How do you cover a long, mostly helical surface where greasy leucines, methionines and phenylalanines alternate with polar side chains and exposed backbone? A binder has to shield the nonpolar patches from water while giving the polar groups it buries something to hydrogen bond with. Here the target is a phasin domain-containing protein from Ectothiorhodospiraceae, and the binder is a 65-residue miniprotein with two helices joined by a loop. All structures and outcomes below are model predictions, plausible but untested by experiment.

Target sequence: MQDQMMNQMQEMMSPVRKLNALMLDNTEKLVSFQLDRARSYADLGIKQMRAALEVNDSKGLQSFMNEQTKLASTLSQQLTDDAKTLAAMGEQFGKELQEVSKENVSTLQETATKATSRKSA

Starting binder: MSKKEIKKIFFDFNFSLFSILTRASEKIKNPRYSSFLKPHIAKILIFQFIAQAIILEKLEKKEEE

Computed backbone of the complex, before any changes:
């Protein structure tokens, strides 16, 4: 009775561990994405500050503002692309979560069937 | 170029940039995606402010000389 109960509990805990591993994998991907994007946006900001240091007169200011207009367009595009990447990551995670959920239901059904079959025999 | 004219140039640009980034953020209907991008938007605005402060200080010192 105790050994049989412990085995059933261990088999039920495997689906929980699998789900936790998936959650951690997705978290790792999101963190990696955020760090990469933070690096990219910071690099742009540093470039802006270096350009600001080179501005010494009205002509230089005009050149700086022209480059800033181009930067605004680049930022809008990067924000759009990052949103698309996040949507794709979320869709992939949803599919993986659904697959793990189906496997966990199958595992629980198989475990229950084995328990029932042993009692019947 | 006067301090007032420089500040107006920066104000007009900051308004345009804020509008562009806000519109891009609003197209992201899912709040979770929007919240992941907000820190990046905030960083860009901070860097813009710092760059503008650098230029204002440099050009203001030139006007006083």
């Amino acid at each position: 009775m105790q050994d049989q109960m412990m085995n059933q509990m261990q088999e039920m805990m495997s689906p929980v561990r699998k789900l936790n591993a998936l959650m951690l994998d997705n978290t790792e991907k999101l963190v990696s994405f955020q760090l990469d994007r933070a690096r990219s946006y910071a690099d742009l900001g540093i470039k802006q500050m270096r350009a600001a240091l080179e501005v010494n007169d009205s002509k230089g200011l005009q050149s700086f503002m022209n480059e800033q207009t181009k930067l605004a367009s680049t930022l809008s595009q990067q924000l759009t692309d990052d949103a698309k990447t996040l949507a794709a990551m979320g869709e992939q995670f949803g599919k993986e979560l659904q697959e793990v959920s189906k496997e966990n239901v199958s595992t629980l059904q198989e475990t229950a069937t084995k328990a029932t079959s042993r009692k019947s025999a | 170029m006067s301090k007032k004219e420089i500040k107006k140039i920066f104000f007009d640009f900051n308004f345009s940039l804020f509008s562009i980034l806000t519109r891009a953020s609003e197209k992201i209907k899912n709040p979770r995606y929007s919240s992941f991008l907000k820190p990046h938007i905030a960083k860009i605005l901070i860097f813009q402010f710092i760059a503008q402060a650098i230029i204002l200080e440099k050009l203001e010192k030139k006007e006083e000389e």

The binder's first helix runs along target Leu61, Met65, Gln68, Ala72 and Leu79, its loop lies by target Ala83 to Ala87, and its second helix tracks the target from Leu30 to Asp57. Each variant is built on the running best, initially this design, and mutations always refer to the binder.

Once p.Phe13Lys is introduced, the binder is predicted to become a weaker binder. In the first helix, Phe13 rests against target Met65 and Gln68. Lysine gives up both for a hydrogen bond to target Thr69, which apparently does not repay the loss of a broad nonpolar face.

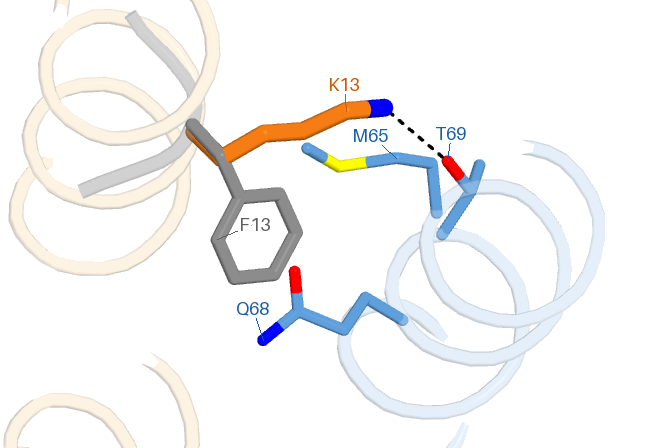
Close-up of p.Phe13Lys with target Met65, Gln68 and Thr69, showing the old side chain in gray, the new one in orange and target residues in blue. Throughout, dashed lines are the polar contacts of just the one model drawn; the text follows the consensus of the predictions, so the two can differ.

Relative to the running best, p.Phe13Tyr makes the binder a better predicted binder of the target. Tyrosine keeps the contacts with target Met65 and Gln68, reaches Ala72 and hydrogen bonds to the Gln68 backbone. Taken with the lysine result, this suggests that a polar group pays here when the ring stays. Tyr13 is carried forward.

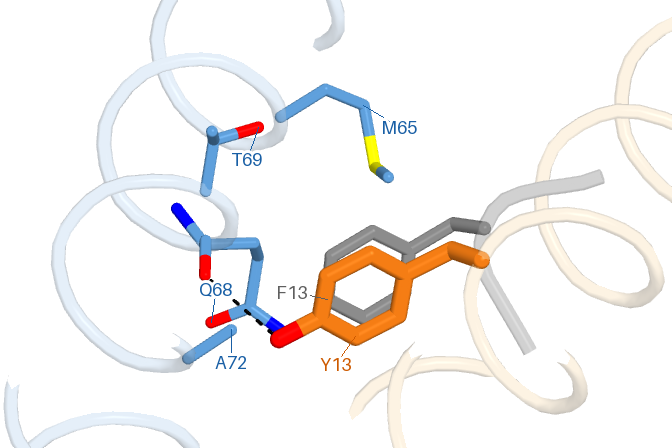
Close-up of p.Phe13Tyr with target Met65, Gln68, Thr69 and Ala72.

If the binder is given p.Leu21Tyr, p.Leu37Asn and p.Ile55Trp, it will likely bind the target far worse. No reliable pose emerges, so only the old contacts are known: binder Leu21 and Leu37 share target Leu79, while Ile55 nestles among target Ala52, Val55, Leu61 and Phe64. Added bulk or buried polarity could spoil these patches, but no single mutation can be blamed.

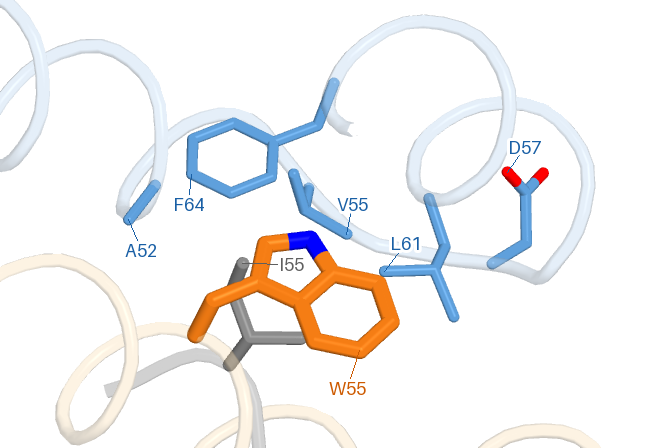
Close-up of p.Ile55Trp, laid onto the earlier design's pose, with target Ala52, Val55, Asp57, Leu61 and Phe64.

Once p.Phe47Gln is introduced, the modelled binding becomes weaker. Phe47, in the second helix, covers target Ala42, Gly45 and Met49, and glutamine keeps only the latter two. Alanine and glycine leave a shallow hollow on a helix, which a flat ring probably fills better than a flexible amide.

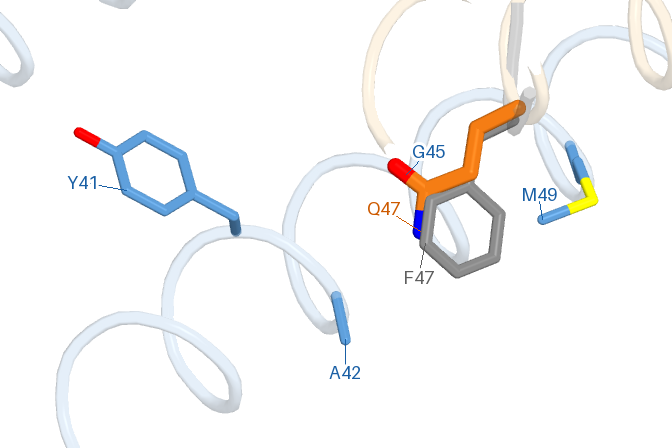
Close-up of p.Phe47Gln with target Tyr41, Ala42, Gly45 and Met49.

Relative to the running best, p.Leu59Ile makes the binder a poorer binder in the prediction. Leu59, late in the second helix, touches Asn56 and Asp57 in a target loop, whereas isoleucine makes no lasting contact. The two are isomers, so shape is the likely cause: isoleucine branches closer to the backbone and seems unable to reach.

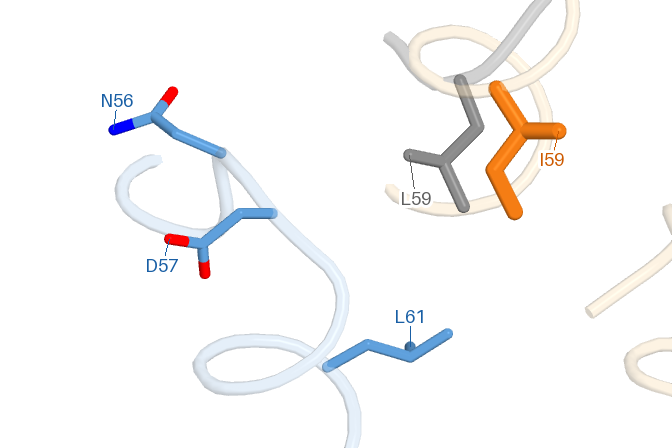
Close-up of p.Leu59Ile with target Asn56, Asp57 and Leu61.

If the binder is given p.Ile6Thr, p.Tyr33Ile and p.Ile55Val, it will likely bind the target no differently. Positions 6 and 55 both loosen their hold on target Leu61, while loop position 33 trades target Gly90 for Ala83, Leu86 and Ala87. Gains may offset losses, or each change may matter little. None is kept.

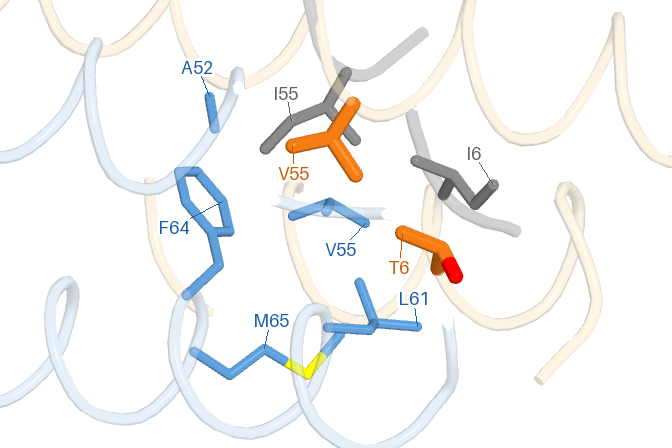
Close-up of p.Ile55Val and p.Ile6Thr with target Ala52, Val55, Leu61, Phe64 and Met65.

Once p.Ile28Tyr and p.Phe47Tyr are introduced, the binder is expected to bind more tightly. In the loop, Tyr28 keeps target Ala83 and adds Lys84, whose long aliphatic stem can lie against a ring. Tyr47 retains target Ala42, Gly45 and Met49 and adds Tyr41. Both extend existing contacts, so the credit cannot be divided, and both are carried forward.

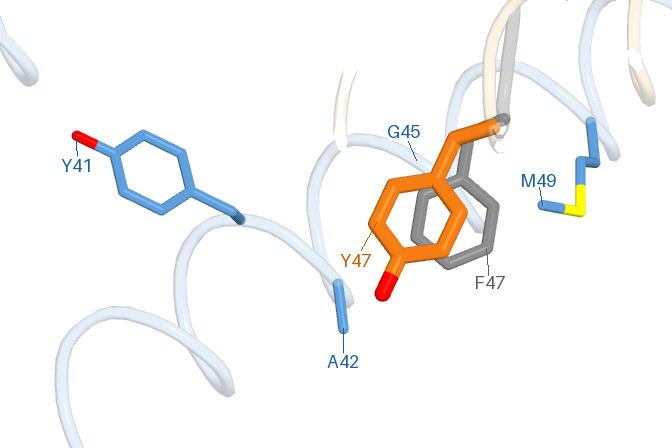
Close-up of p.Phe47Tyr with target Tyr41, Ala42, Gly45 and Met49.

Relative to the running best, p.Phe36Tyr, p.His40Lys and p.Lys58Ile make the binder a far poorer predicted binder, with no dependable placement on the target. Beforehand, binder Phe36 leans on target Leu30 and Leu86, His40 hydrogen bonds to target Gln34, and Lys58 bonds to target Asn56 and the backbone of Leu53 and Val55. Isoleucine cannot make those side-chain bonds, though any of the mutations could contribute.

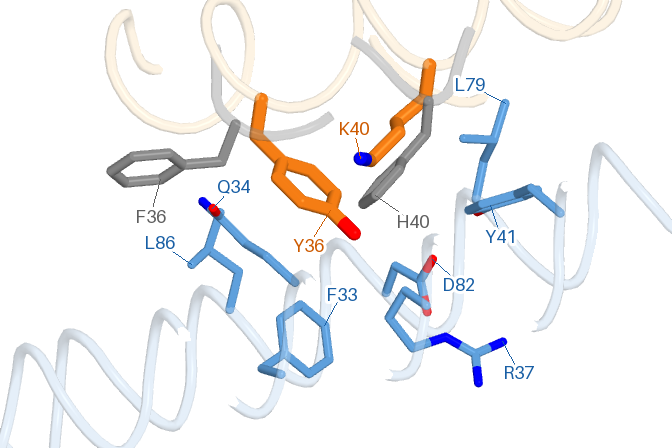
Close-up of p.His40Lys and p.Phe36Tyr with target Phe33, Gln34, Arg37, Tyr41, Leu79, Asp82 and Leu86.

If the binder is given p.Phe36Ile, p.Leu37Ala and p.Ile44Leu, it will likely bind much worse. Leu44 preserves the contacts with target Tyr41 and Leu75, but Ile36 touches only target Gln34, and Ala37 drops leucine's contacts with target Leu79, Asp82, Ala83 and Leu86. A cavity at the start of the second helix is a plausible cause, although this variant cannot isolate it.

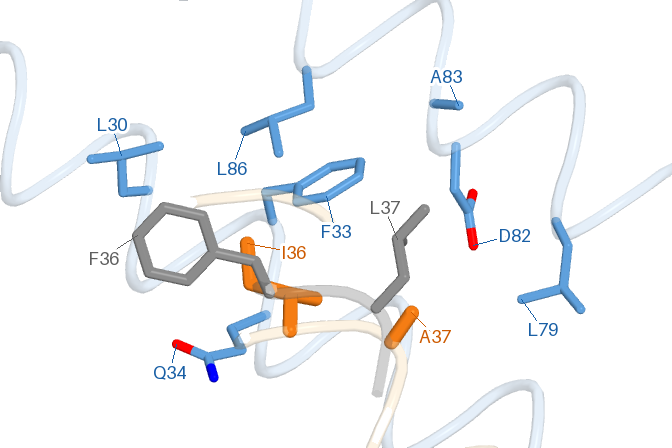
Close-up of p.Phe36Ile and p.Leu37Ala with target Leu30, Phe33, Gln34, Leu79, Asp82, Ala83 and Leu86.

Once p.Lys58Arg is introduced, predicted binding is neither tighter nor weaker. Arginine reproduces lysine's hydrogen bonds to target Asn56 and the Leu53 and Val55 backbone. Where a target helix ends, carbonyls are left free, and either long cationic donor seems to serve them. The running best keeps lysine.

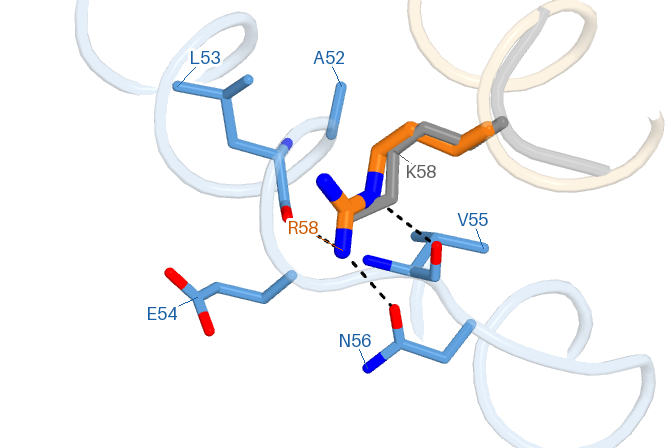
Close-up of p.Lys58Arg with target Ala52, Leu53, Glu54, Val55 and Asn56.

Relative to the running best, p.Lys62Tyr yields an equivalent binder in the model. Near the binder's C-terminus, lysine's bond to the target Asn56 backbone gives way to a tyrosine that rests on and hydrogen bonds to the same residue. This edge position appears tolerant, and the mutation is not kept.

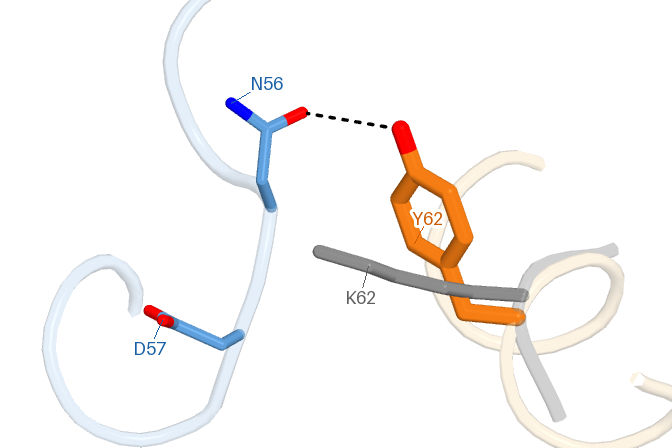
Close-up of p.Lys62Tyr with target Asn56 and Asp57.

If the binder is given p.Ala24Tyr, p.Tyr28Lys and p.Lys58Leu, it will likely bind far worse, and the model cannot place it with confidence. Binder Ala24 sits close against target Leu79, where tyrosine may not fit. The variant also removes the ring beside target Ala83 and Lys84 and the donor at binder position 58, so several explanations compete.

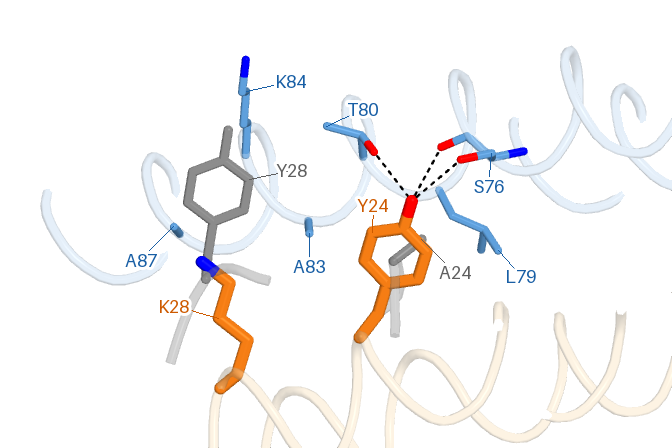
Close-up of p.Ala24Tyr and p.Tyr28Lys with target Ser76, Leu79, Thr80, Ala83, Lys84 and Ala87.

Once p.Leu21Met and p.Ile41Thr are introduced, the binder is predicted to become much weaker. These positions converge on target Leu79 from opposite binder helices. Met21 keeps target Leu75 but loses Leu79, while Thr41 still touches it with a smaller, more polar side chain. Poorer burial of that leucine may be the problem, despite new contacts from binder Leu17 and Ile20.

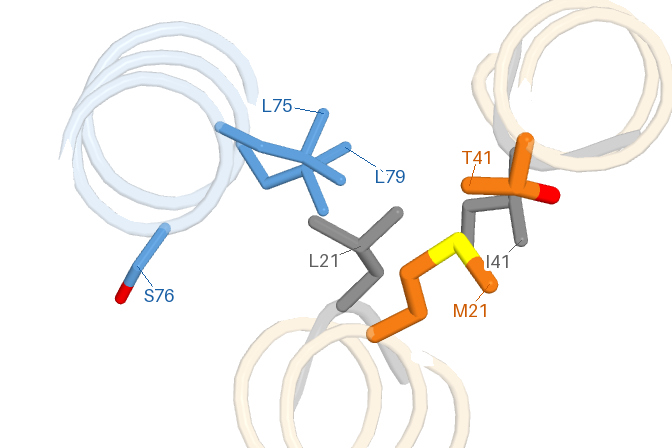
Close-up of p.Leu21Met and p.Ile41Thr with target Leu75, Ser76 and Leu79.

Relative to the running best, p.Ile20Ala and p.Ile54Tyr make the binder a much poorer predicted binder. Ile20 only grazes target Ser76, Ala20 has no stable contact, and Tyr54 meets target Ala52 and Leu53 just as isoleucine does. These contacts do not explain so large a drop.

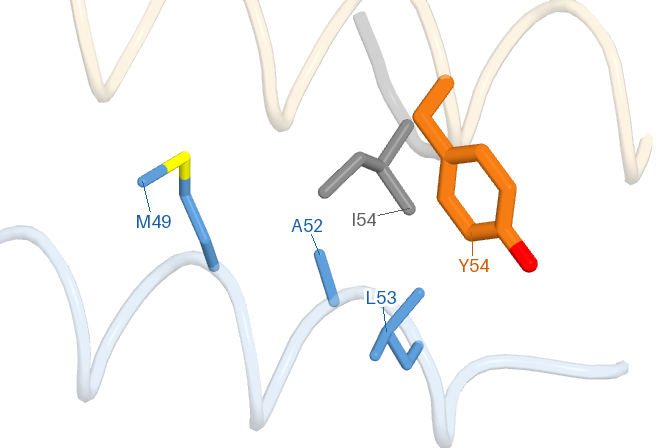
Close-up of p.Ile54Tyr with target Met49, Ala52 and Leu53.

If the binder is given p.His40Lys, p.Ile46Ser and p.Ile55Val, it will likely bind considerably worse. Lys40 loses histidine's hydrogen bond to target Gln34 and its contacts with Arg37 and Tyr41, and brings a positive charge near that arginine. Position 46 has no steady target contact either way, and binder Val55 has already appeared in a neutral variant. Suspicion falls on Lys40, though serine might also destabilize the binder's helix.

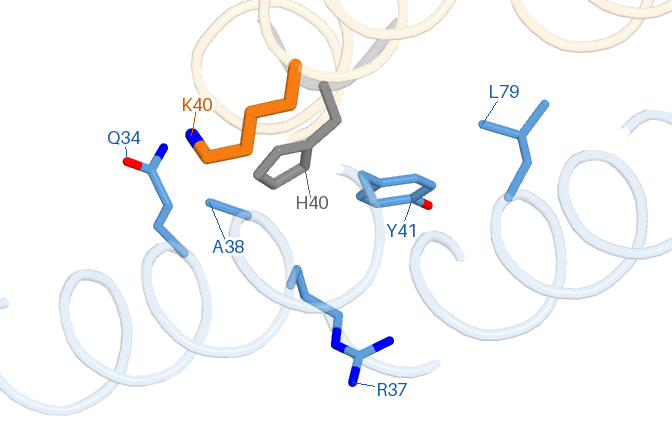
Close-up of p.His40Lys with target Gln34, Arg37, Ala38, Tyr41 and Leu79.

Once p.Phe10His and p.Tyr47Phe are introduced, modelled binding becomes far weaker, with no trustworthy pose. Phenylalanine at 47 is compatible with a defined complex in earlier designs, which points tentatively to position 10. There, a polar imidazole would replace a hydrophobic ring lying against target Leu61 and Met65.

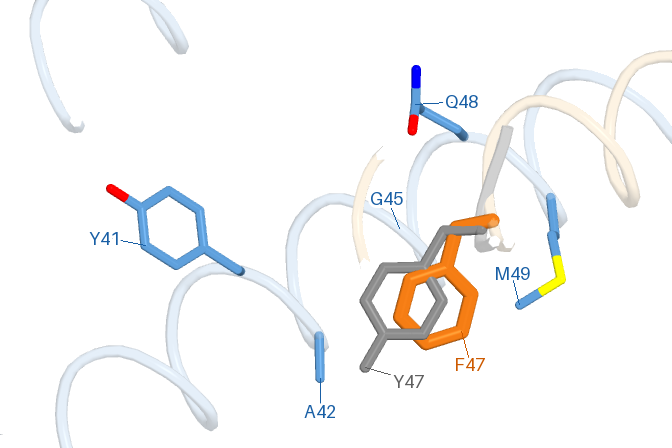
Close-up of p.Tyr47Phe with target Tyr41, Ala42, Gly45, Gln48 and Met49.

Relative to the running best, p.Lys58Tyr makes the binder a far poorer predicted binder. Tyrosine touches target Val55 and Asn56 and bonds to the Asp57 backbone, but lysine's hydrogen bonds to target Leu53, Val55 and Asn56 are gone. Since arginine preserves both those bonds and the predicted binding, the site appears to need a flexible, charged donor.

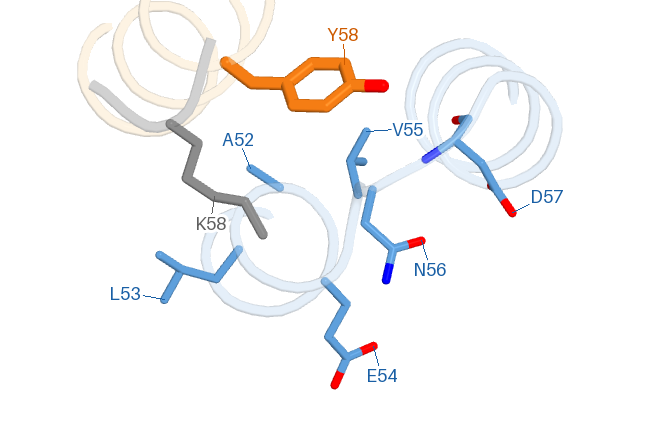
Close-up of p.Lys58Tyr with target Ala52, Leu53, Glu54, Val55, Asn56 and Asp57.

If the binder is given p.Ile9Met, p.Phe36Ile and p.Lys58Arg, it will likely bind the target better. Met9, in the first helix, adds target Leu61 to Met65. Ile36 trades target Leu30 for Phe33 and Gln34, keeping Leu86 and the backbone bond to Gln34, while Arg58 maintains lysine's network. Arginine alone is neutral, so the gain probably involves Met9, Ile36 or both. Ile36 fares differently here with binder Leu37 and Ile44 intact, suggesting that its neighbors matter. All three mutations are carried forward.

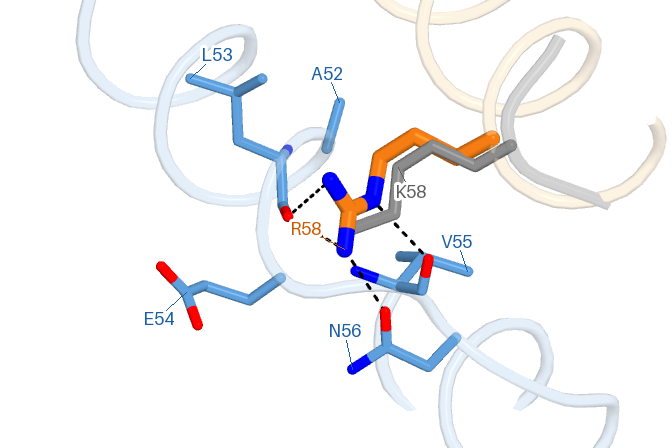
Close-up of p.Lys58Arg with target Ala52, Leu53, Glu54, Val55 and Asn56.

Once p.Ile55Val and p.Lys62Ala are introduced, the binder is predicted to be neither tighter nor weaker. Binder Ala62 still touches target Asn56. Valine again loses target Leu61, as do binder Met9 and Phe10, but Phe10 and Ala51 pick up target Phe64, perhaps compensating. The running best stays as it is.

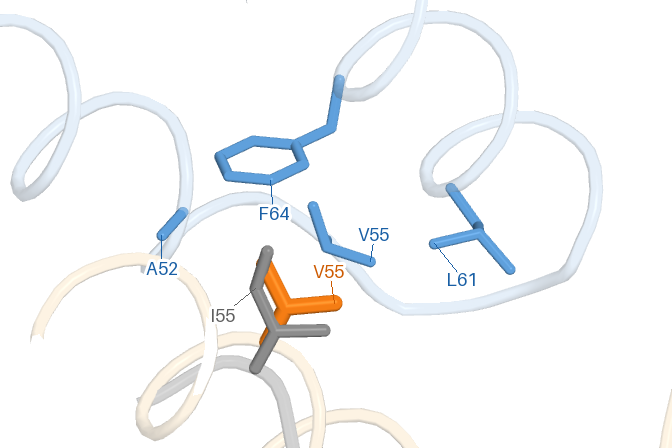
Close-up of p.Ile55Val with target Ala52, Val55, Leu61 and Phe64.

The overall best design therefore carries p.Ile9Met, p.Phe13Tyr, p.Ile28Tyr, p.Phe36Ile, p.Phe47Tyr and p.Lys58Arg. It is predicted to bind far better than the starting design, with a confidently modelled interface.

Final binder: MSKKEIKKMFFDYNFSLFSILTRASEKYKNPRYSSILKPHIAKILIYQFIAQAIILERLEKKEEE

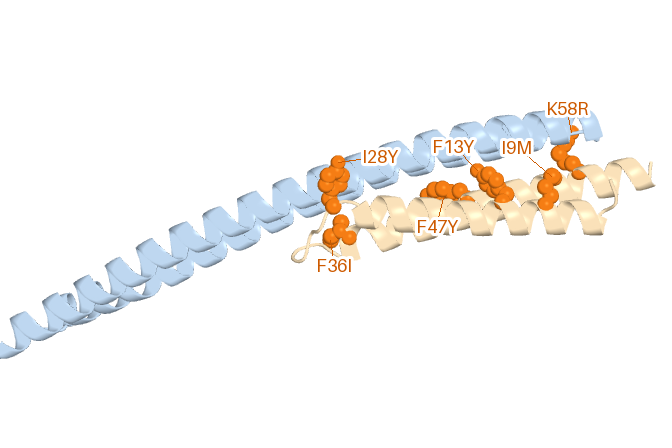
The whole final complex, with the target in pale blue, the binder in pale orange and side chains that differ from the start as orange spheres.

So what does this target want? The predictions favor continuous, closely fitted nonpolar cover, with hydrogen bonds at specific points. Single mutations give the clearest guidance. Binder position 13 does best with tyrosine against target Met65, Gln68 and Ala72, and position 47 favors an aromatic ring over target Ala42, Gly45 and Met49. Position 58 favors lysine or arginine to meet the backbone entering the target loop, and position 59 prefers leucine to isoleucine.

Combined mutations support more tentative advice. Keep binder Met9 and Phe10 over target Leu61 and Met65, and binder Leu21, Leu37 and Ile41 around target Leu79. Keep binder Tyr28 beside target Ala83 and Lys84, and binder Ile36 and His40 by target Gln34. Binder position 55 accepts isoleucine or valine, and position 62 is the most forgiving.

The predictions argue against trading the interface rings for flexible polar side chains or removing the cationic donor at 58. Less certainly, they also disfavor shrinking Leu37, placing lysine at 40, and forcing large aromatics into binder positions 21, 24, 54 or 55. A new hydrogen bond appears most useful when the packing and bonds around it survive.